The target was a putative pterin-4-alpha-carbinolamine dehydratase from Prochlorococcus marinus.

Target sequence: MEPYLLRDEELKELVVKIPGWEIKSEQIQREFSFANFIEAFSFMTKVALICEKYNHHPNWENIYSKVIISLNTHDLGGITNLDQTLASEINKIFDQ

Starting minibinder sequence: GPPPGDNSWNPTFKPEVDLEDPEDVERGKKIGEENKSRFESLLEEISPDADEINVSVELIKKKN

This is the structural model for those sequences.
Amino acid sequence: MEPYLLRDEELKELVVKIPGWEIKSEQIQREFSFANFIEAFSFMTKVALICEKYNHHPNWENIYSKVIISLNTHDLGGITNLDQTLASEINKIFDQ
Amino acid sequence: GPPPGDNSWNPTFKPEVDLEDPEDVERGKKIGEENKSRFESLLEEISPDADEINVSVELIKKKN
């Protein structure tokens, strides 16, 4: 997938296309909460596999039962179609 | 340091501890290092071509 920067219209559509993600400082970010650490860690392992499939890796933090994921495309200096696609895949993992 | 690249892994585990309780700090360090080691092993296996794998542990203060 060839990444390109999302235009303002496309950025506005993200609230519908990737619910739960917020635009912050040239990145998109979402906090995911789980019942316990094991569920959070399991989620992180599934997300890692999807990130490797797309060869695109987030910034992420684990605080016990929470996972905070931030995405941007550093090489382009902003939010891209690749970031949107990965965020959508991560939502699918979470919603399972 | 250099910004995380699109082909680098930089997850951070943040165990919550009572910073004034040395036994709780040691518990947090042990759990953090175990989680770091397990996730590093996973990432090394699934992403052999990554530019960097930097899994970090950062103890944080319990909210309560």

All structures and effects on binding described here were computed, and none was measured.

Step 1 made the mutation T12→L in the binder's first strand, where T12 formed backbone hydrogen bonds with target W60 and N62. The change was computed to be strongly unfavorable, and the starting design remained the parent. The variant could not be placed reliably on the target, so its contacts were unknown. Threonine branches at its β-carbon, which suits an extended strand, and leucine's lack of that branch may have weakened the pairing with the target.

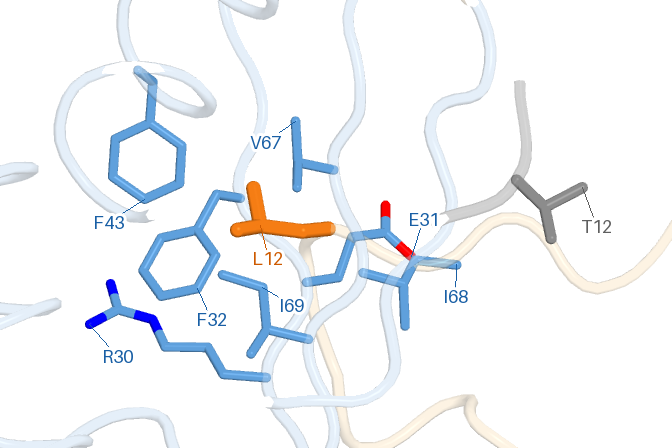
T12→L, overlaid on the parent's pose, with the old side chain in gray, the new one in orange and target residues, including F32, F43 and I69, in blue. Dashes in these pictures mark polar contacts in a single prediction; some don't hold up in repeat predictions, and the text doesn't count them.

Step 2 combined P4→H and K14→Y. Binder P4, in a loop, only grazed target H74. K14, in the first strand, lay against target E61 and I63, with a salt bridge to E61 and a backbone hydrogen bond to N62. The pair was computed to be unfavorable and was dropped. H4 brushed target D75, while Y14 kept the backbone bond and rested on E61, N62 and I63. The salt bridge was gone, as was the contact between binder I60 and target I63. Losing the charge pair was a plausible cause, though the two mutations could not be separated.

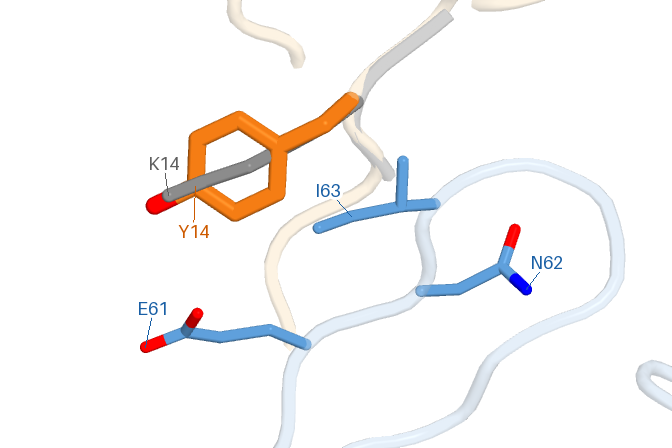
K14→Y with target E61, N62 and I63.

In step 3, T12→I replaced the binder threonine whose backbone paired with target W60 and N62. This mutation was computed to be favorable, and the variant became the parent. I12 made the same backbone bonds, so the contacts did not explain the gain. Isoleucine is about as hydrophobic as leucine but shares threonine's β-branch, which suggested that shape and strand preference mattered more here than polarity.

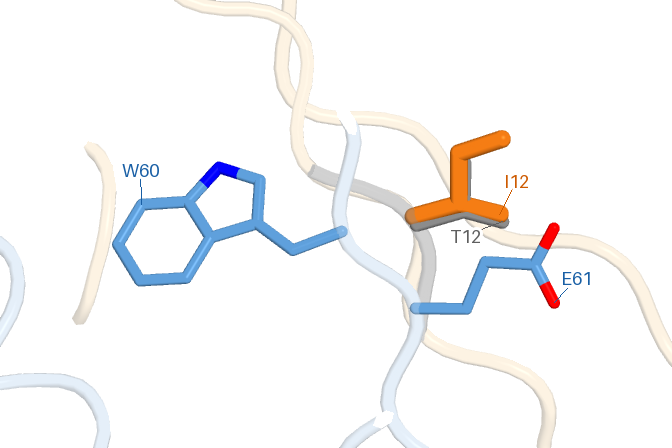
T12→I beside target W60 and E61.

Step 4 introduced N35→G into the binder's first helix, where N35 rested against target F37. The result was computed to be strongly unfavorable, and N35 stayed. Glycine made only glancing contact with target F37 and F41. Removing the side chain probably cost packing against the F37 ring, and glycine's flexibility may also have loosened the helix.

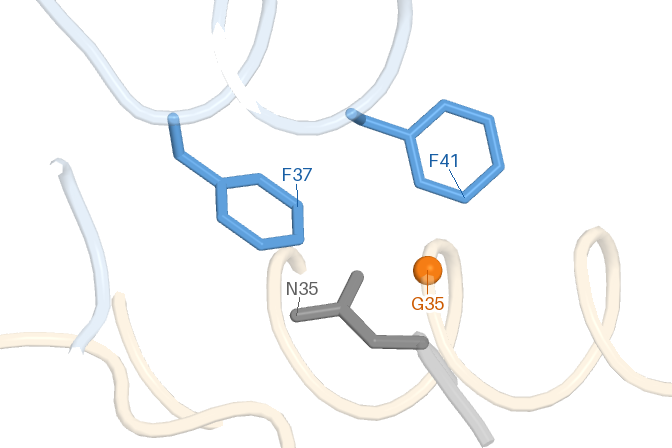
N35→G with target F37 and F41.

Step 5 tried R38→A, one turn along the same helix. In this parent, R38 only skimmed target F37 and F41. The computed effect was neutral, and the mutation was not carried forward. A38 retained a faint contact with F41. The long, charged side chain apparently contributed little, and alanine suits a helix well.

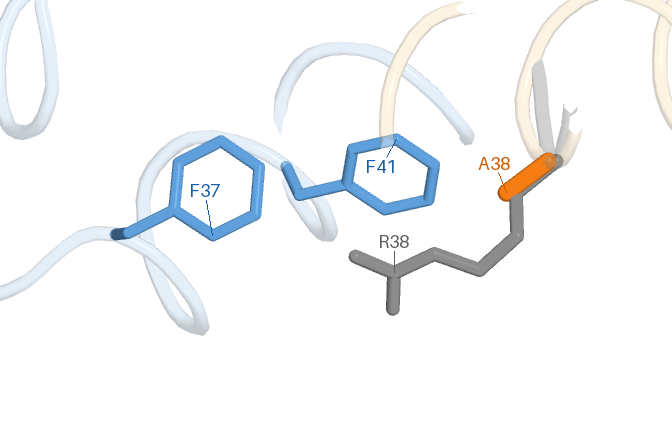
R38→A near target F37 and F41.

Step 6 made K14→L, replacing the binder lysine that bridged to target E61, lay against E61 and I63, and paired with the backbone of N62. It was computed to be strongly unfavorable and was discarded. No dependable model of the complex emerged. Leucine, like tyrosine in step 2, could not complement the negative charge of E61, so both results pointed to a need for positive charge at this position.

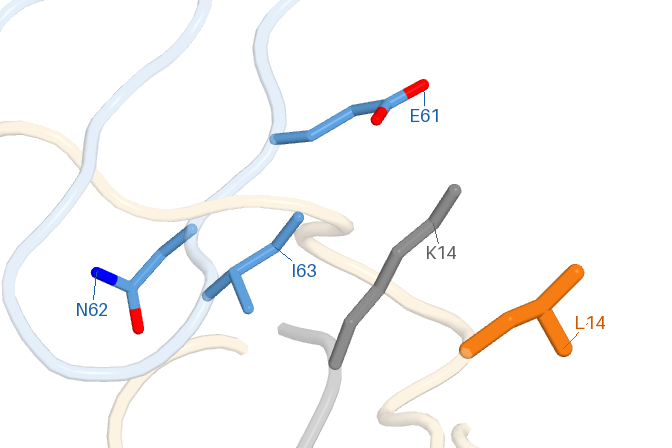
K14→L, overlaid on the parent's pose, with target E61, N62 and I63.

Step 7 paired W9→Y with I60→P. Binder W9, in the first strand, nestled against target A48, C51, H57 and W60, while binder I60, in the second strand, touched target I63. Together the mutations were computed to be strongly unfavorable, leaving the parent in place. The variant's position on the target was too uncertain for contacts to be read. Tyrosine may have filled the tryptophan's site poorly, or proline, which has no backbone amide hydrogen, may have disrupted the binder's sheet. Neither was tested alone.

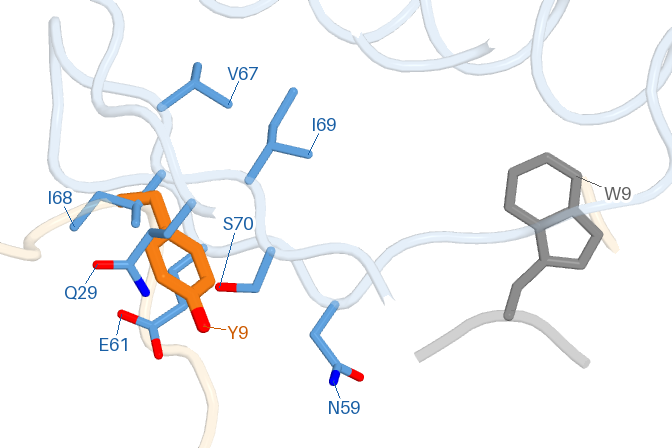
W9→Y, overlaid on the parent's pose, with target residues including N59, E61 and I68.

Step 8 brought P11→M and P15→Q into the binder's first strand. P11 had touched target W60, and P15 had no consistent partner on the target. The combination was computed to be favorable, and both mutations entered the parent. M11 reached target M44, E61 and N62 as well as W60, while Q15 still made no lasting contact. Binder N10 gained a backbone hydrogen bond with target W60, although binder F13 lost its contact with target F41. Methionine's longer, flexible side chain probably improved packing, and removing the prolines may have let the strand pair more regularly. The gain could not be assigned to either mutation alone.

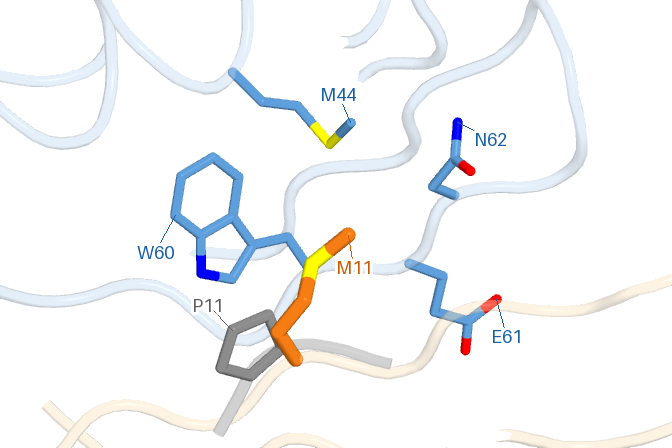
P11→M with target M44, W60, E61 and N62.

In step 9, I46→V shortened a residue of the binder's first helix that sat against target A48 and L49. The variant was computed to be about level with the parent, which kept I46. V46 touched target L49 and E52, and binder F13 and F39 both lost contact with target M44. A slightly smaller hydrophobic side chain seemed adequate here despite those shifts.

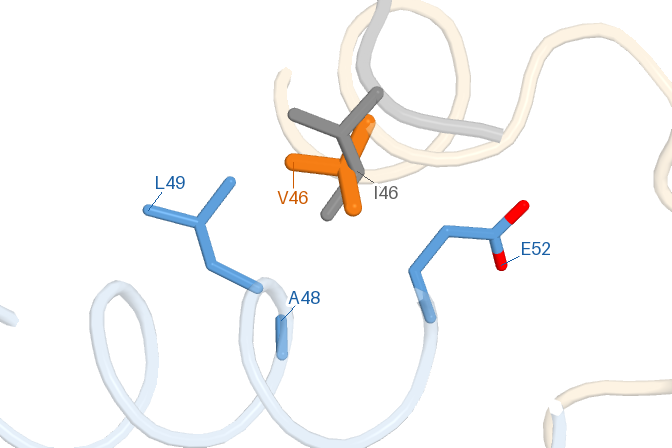
I46→V with target A48, L49 and E52.

Step 10 made I12→T, restoring the starting residue at the binder position that paired with target W60 and N62. The reversion was computed to be neutral, and I12 was retained. Threonine preserved the backbone bonds. Isoleucine's earlier advantage was therefore not evident once M11 and Q15 were present, perhaps because the remodelled strand paired well with either β-branched residue.

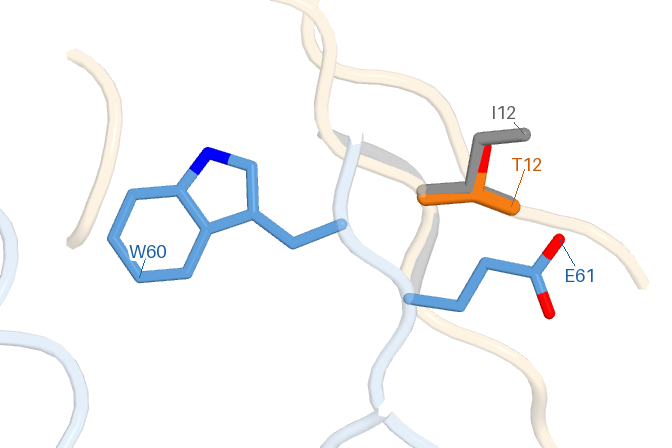
I12→T beside target W60 and E61.

Step 11 combined F13→H in the binder's first strand with L42→D in its first helix. F13 had contacted target F37, M44 and N62, and L42 had leaned on target T45. This variant was computed to be unfavorable and was set aside. H13 hydrogen-bonded to N62 but lost the phenylalanine's packing, while D42 touched target F41 and T45 and hydrogen-bonded to the latter. Neighbors shifted too: binder F39 exchanged target W60 for F37 and N62, binder M11 lost target E61 and N62, and binder I12 gained E61. The new hydrogen bonds probably did not repay the cost of placing polar groups on a largely hydrophobic surface, though each mutation's share was unknown.

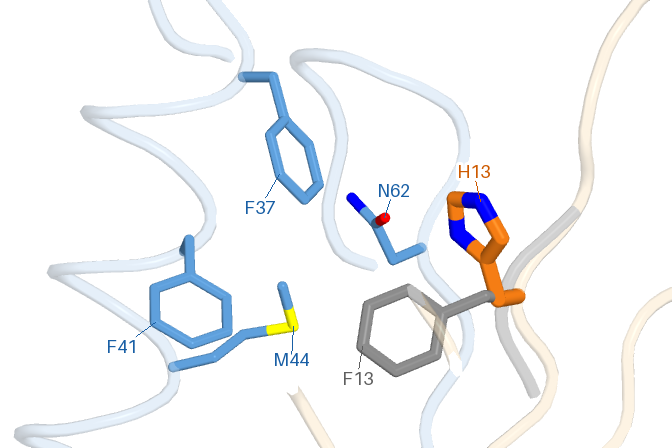
F13→H with target F37, F41, M44 and N62.

Step 12 tried L42→F at the binder helix position that leaned on target T45. The substitution was computed to be favorable and was carried forward. F42 kept T45 and extended to target L49, and binder F39 also gained contact with T45. The larger ring likely covered more of the nonpolar face of the target helix, a reading consistent with the result for the aspartate-containing variant.

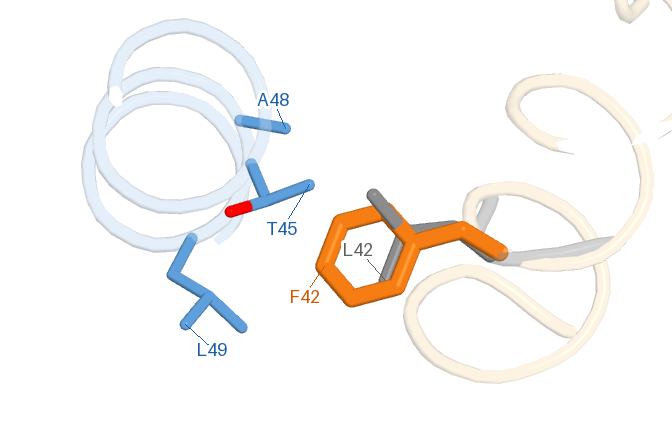
L42→F with target T45, A48 and L49.

Step 13 repeated N35→G on the updated parent, in which binder N35 still rested on target F37. It was computed to be unfavorable, though less severely than in step 4, and was again rejected. G35 only brushed target F37 and F41. The mutations acquired in between may have cushioned the loss, but the position still appeared to need a side chain for packing or helix stability.

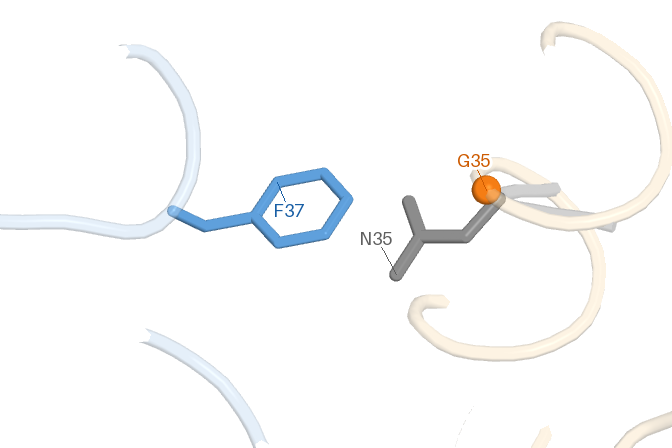
N35→G beside target F37.

Step 14 reversed a charge in the binder's first helix with E44→K. E44 had no persistent contact with the target. The computed outcome was essentially unchanged, so the parent stood. K44 found no stable partner either, suggesting that this position lay outside the interface and could carry either charge.

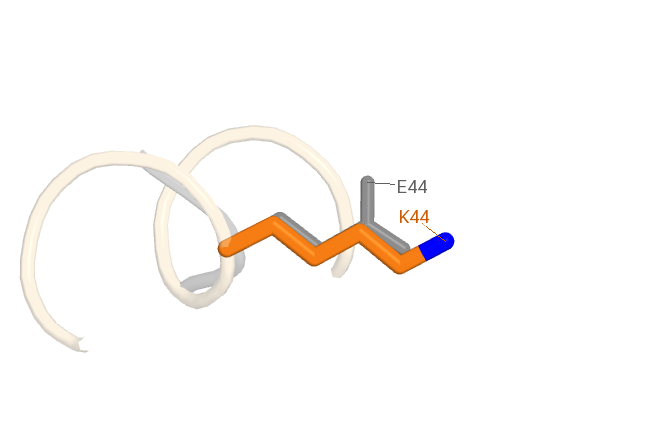
E44→K, with no target residue near enough to be drawn.

In step 15, R38→P replaced a binder helix residue that, in this parent, lay against target F41. The change was computed to be neither favorable nor unfavorable and was not adopted. P38 still contacted F41, while binder M11 lost target E61 and N62. As with alanine in step 5, the arginine seemed dispensable. Proline usually strains a helix, however, and the contacts did not show why it was tolerated.

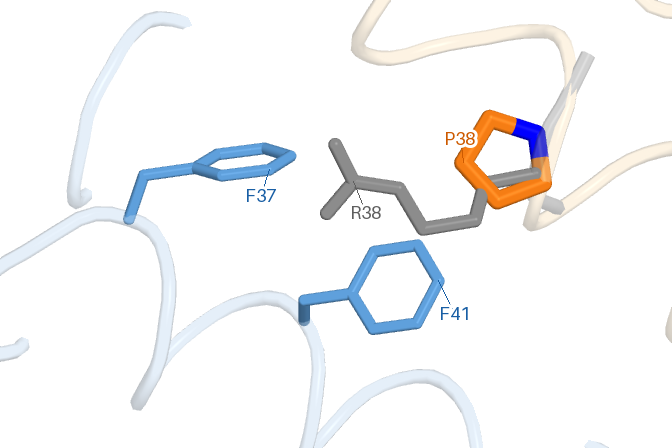
R38→P with target F37 and F41.

Step 16 made G5→S in the binder's N-terminal loop, where G5 lightly touched target H57. Its computed effect was neutral, and the parent kept glycine. S5 grazed target H74, and neighboring binder D6 gained contacts with target T73 and H74, including a hydrogen bond to the H74 backbone. These additions brought no clear predicted benefit, possibly because ordering a flexible loop offset them.

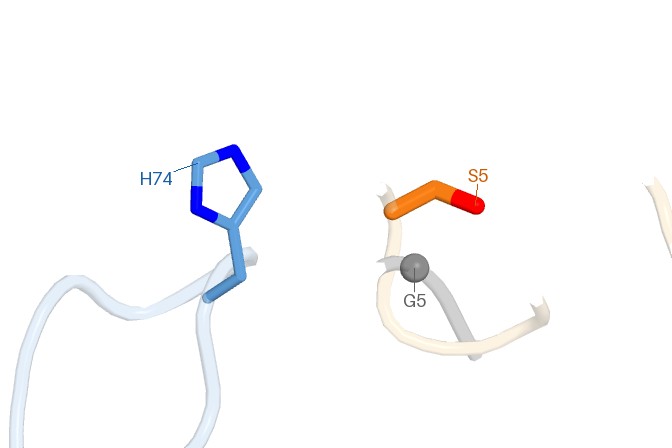
G5→S near target H74.

The best design overall came from step 12 and carried P11→M, T12→I, P15→Q and L42→F. It was computed to be far more favorable than the starting design, and its interface was predicted with confidence.

Final minibinder sequence: GPPPGDNSWNMIFKQEVDLEDPEDVERGKKIGEENKSRFESFLEEISPDADEINVSVELIKKKN

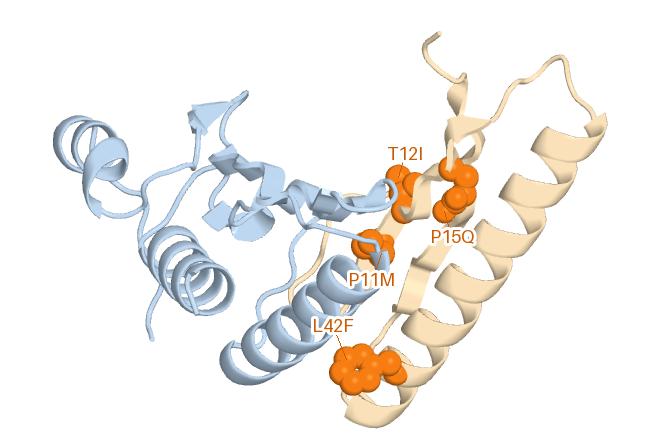
The whole final complex, with the target in pale blue, the binder in pale orange and the side chains that differ from the start as orange spheres.

The predictions favored a binder that paired one strand with the target strand around W60 and N62, using the backbones of binder N10, I12 and K14. Position 12 did best with a β-branched residue, isoleucine or threonine, and position 14 with lysine opposite target E61. Methionine at 11 and glutamine at 15 were favored as a pair over the original prolines. Large aromatic residues completed the strand's contacts, with binder W9 against target A48, C51, H57 and W60, and binder F13 against target F37, M44 and N62. Both looked worth keeping, although each was changed only alongside another mutation.

The predictions also favored a binder helix covering the target's largely hydrophobic helical face, from F37 to L49. Binder N35 met target F37, and binder F39, never mutated, lay across target F41, M44, T45 and W60. Position 42 preferred phenylalanine to leucine, and position 46 accepted isoleucine or valine. Binder positions 5, 38 and 44 tolerated the substitutions tried without clear gain. The changes that the predictions argued against were leucine at 12, an uncharged replacement at 14, glycine at 35, polar residues at 13 and 42 together, and tyrosine at 9 combined with proline at 60.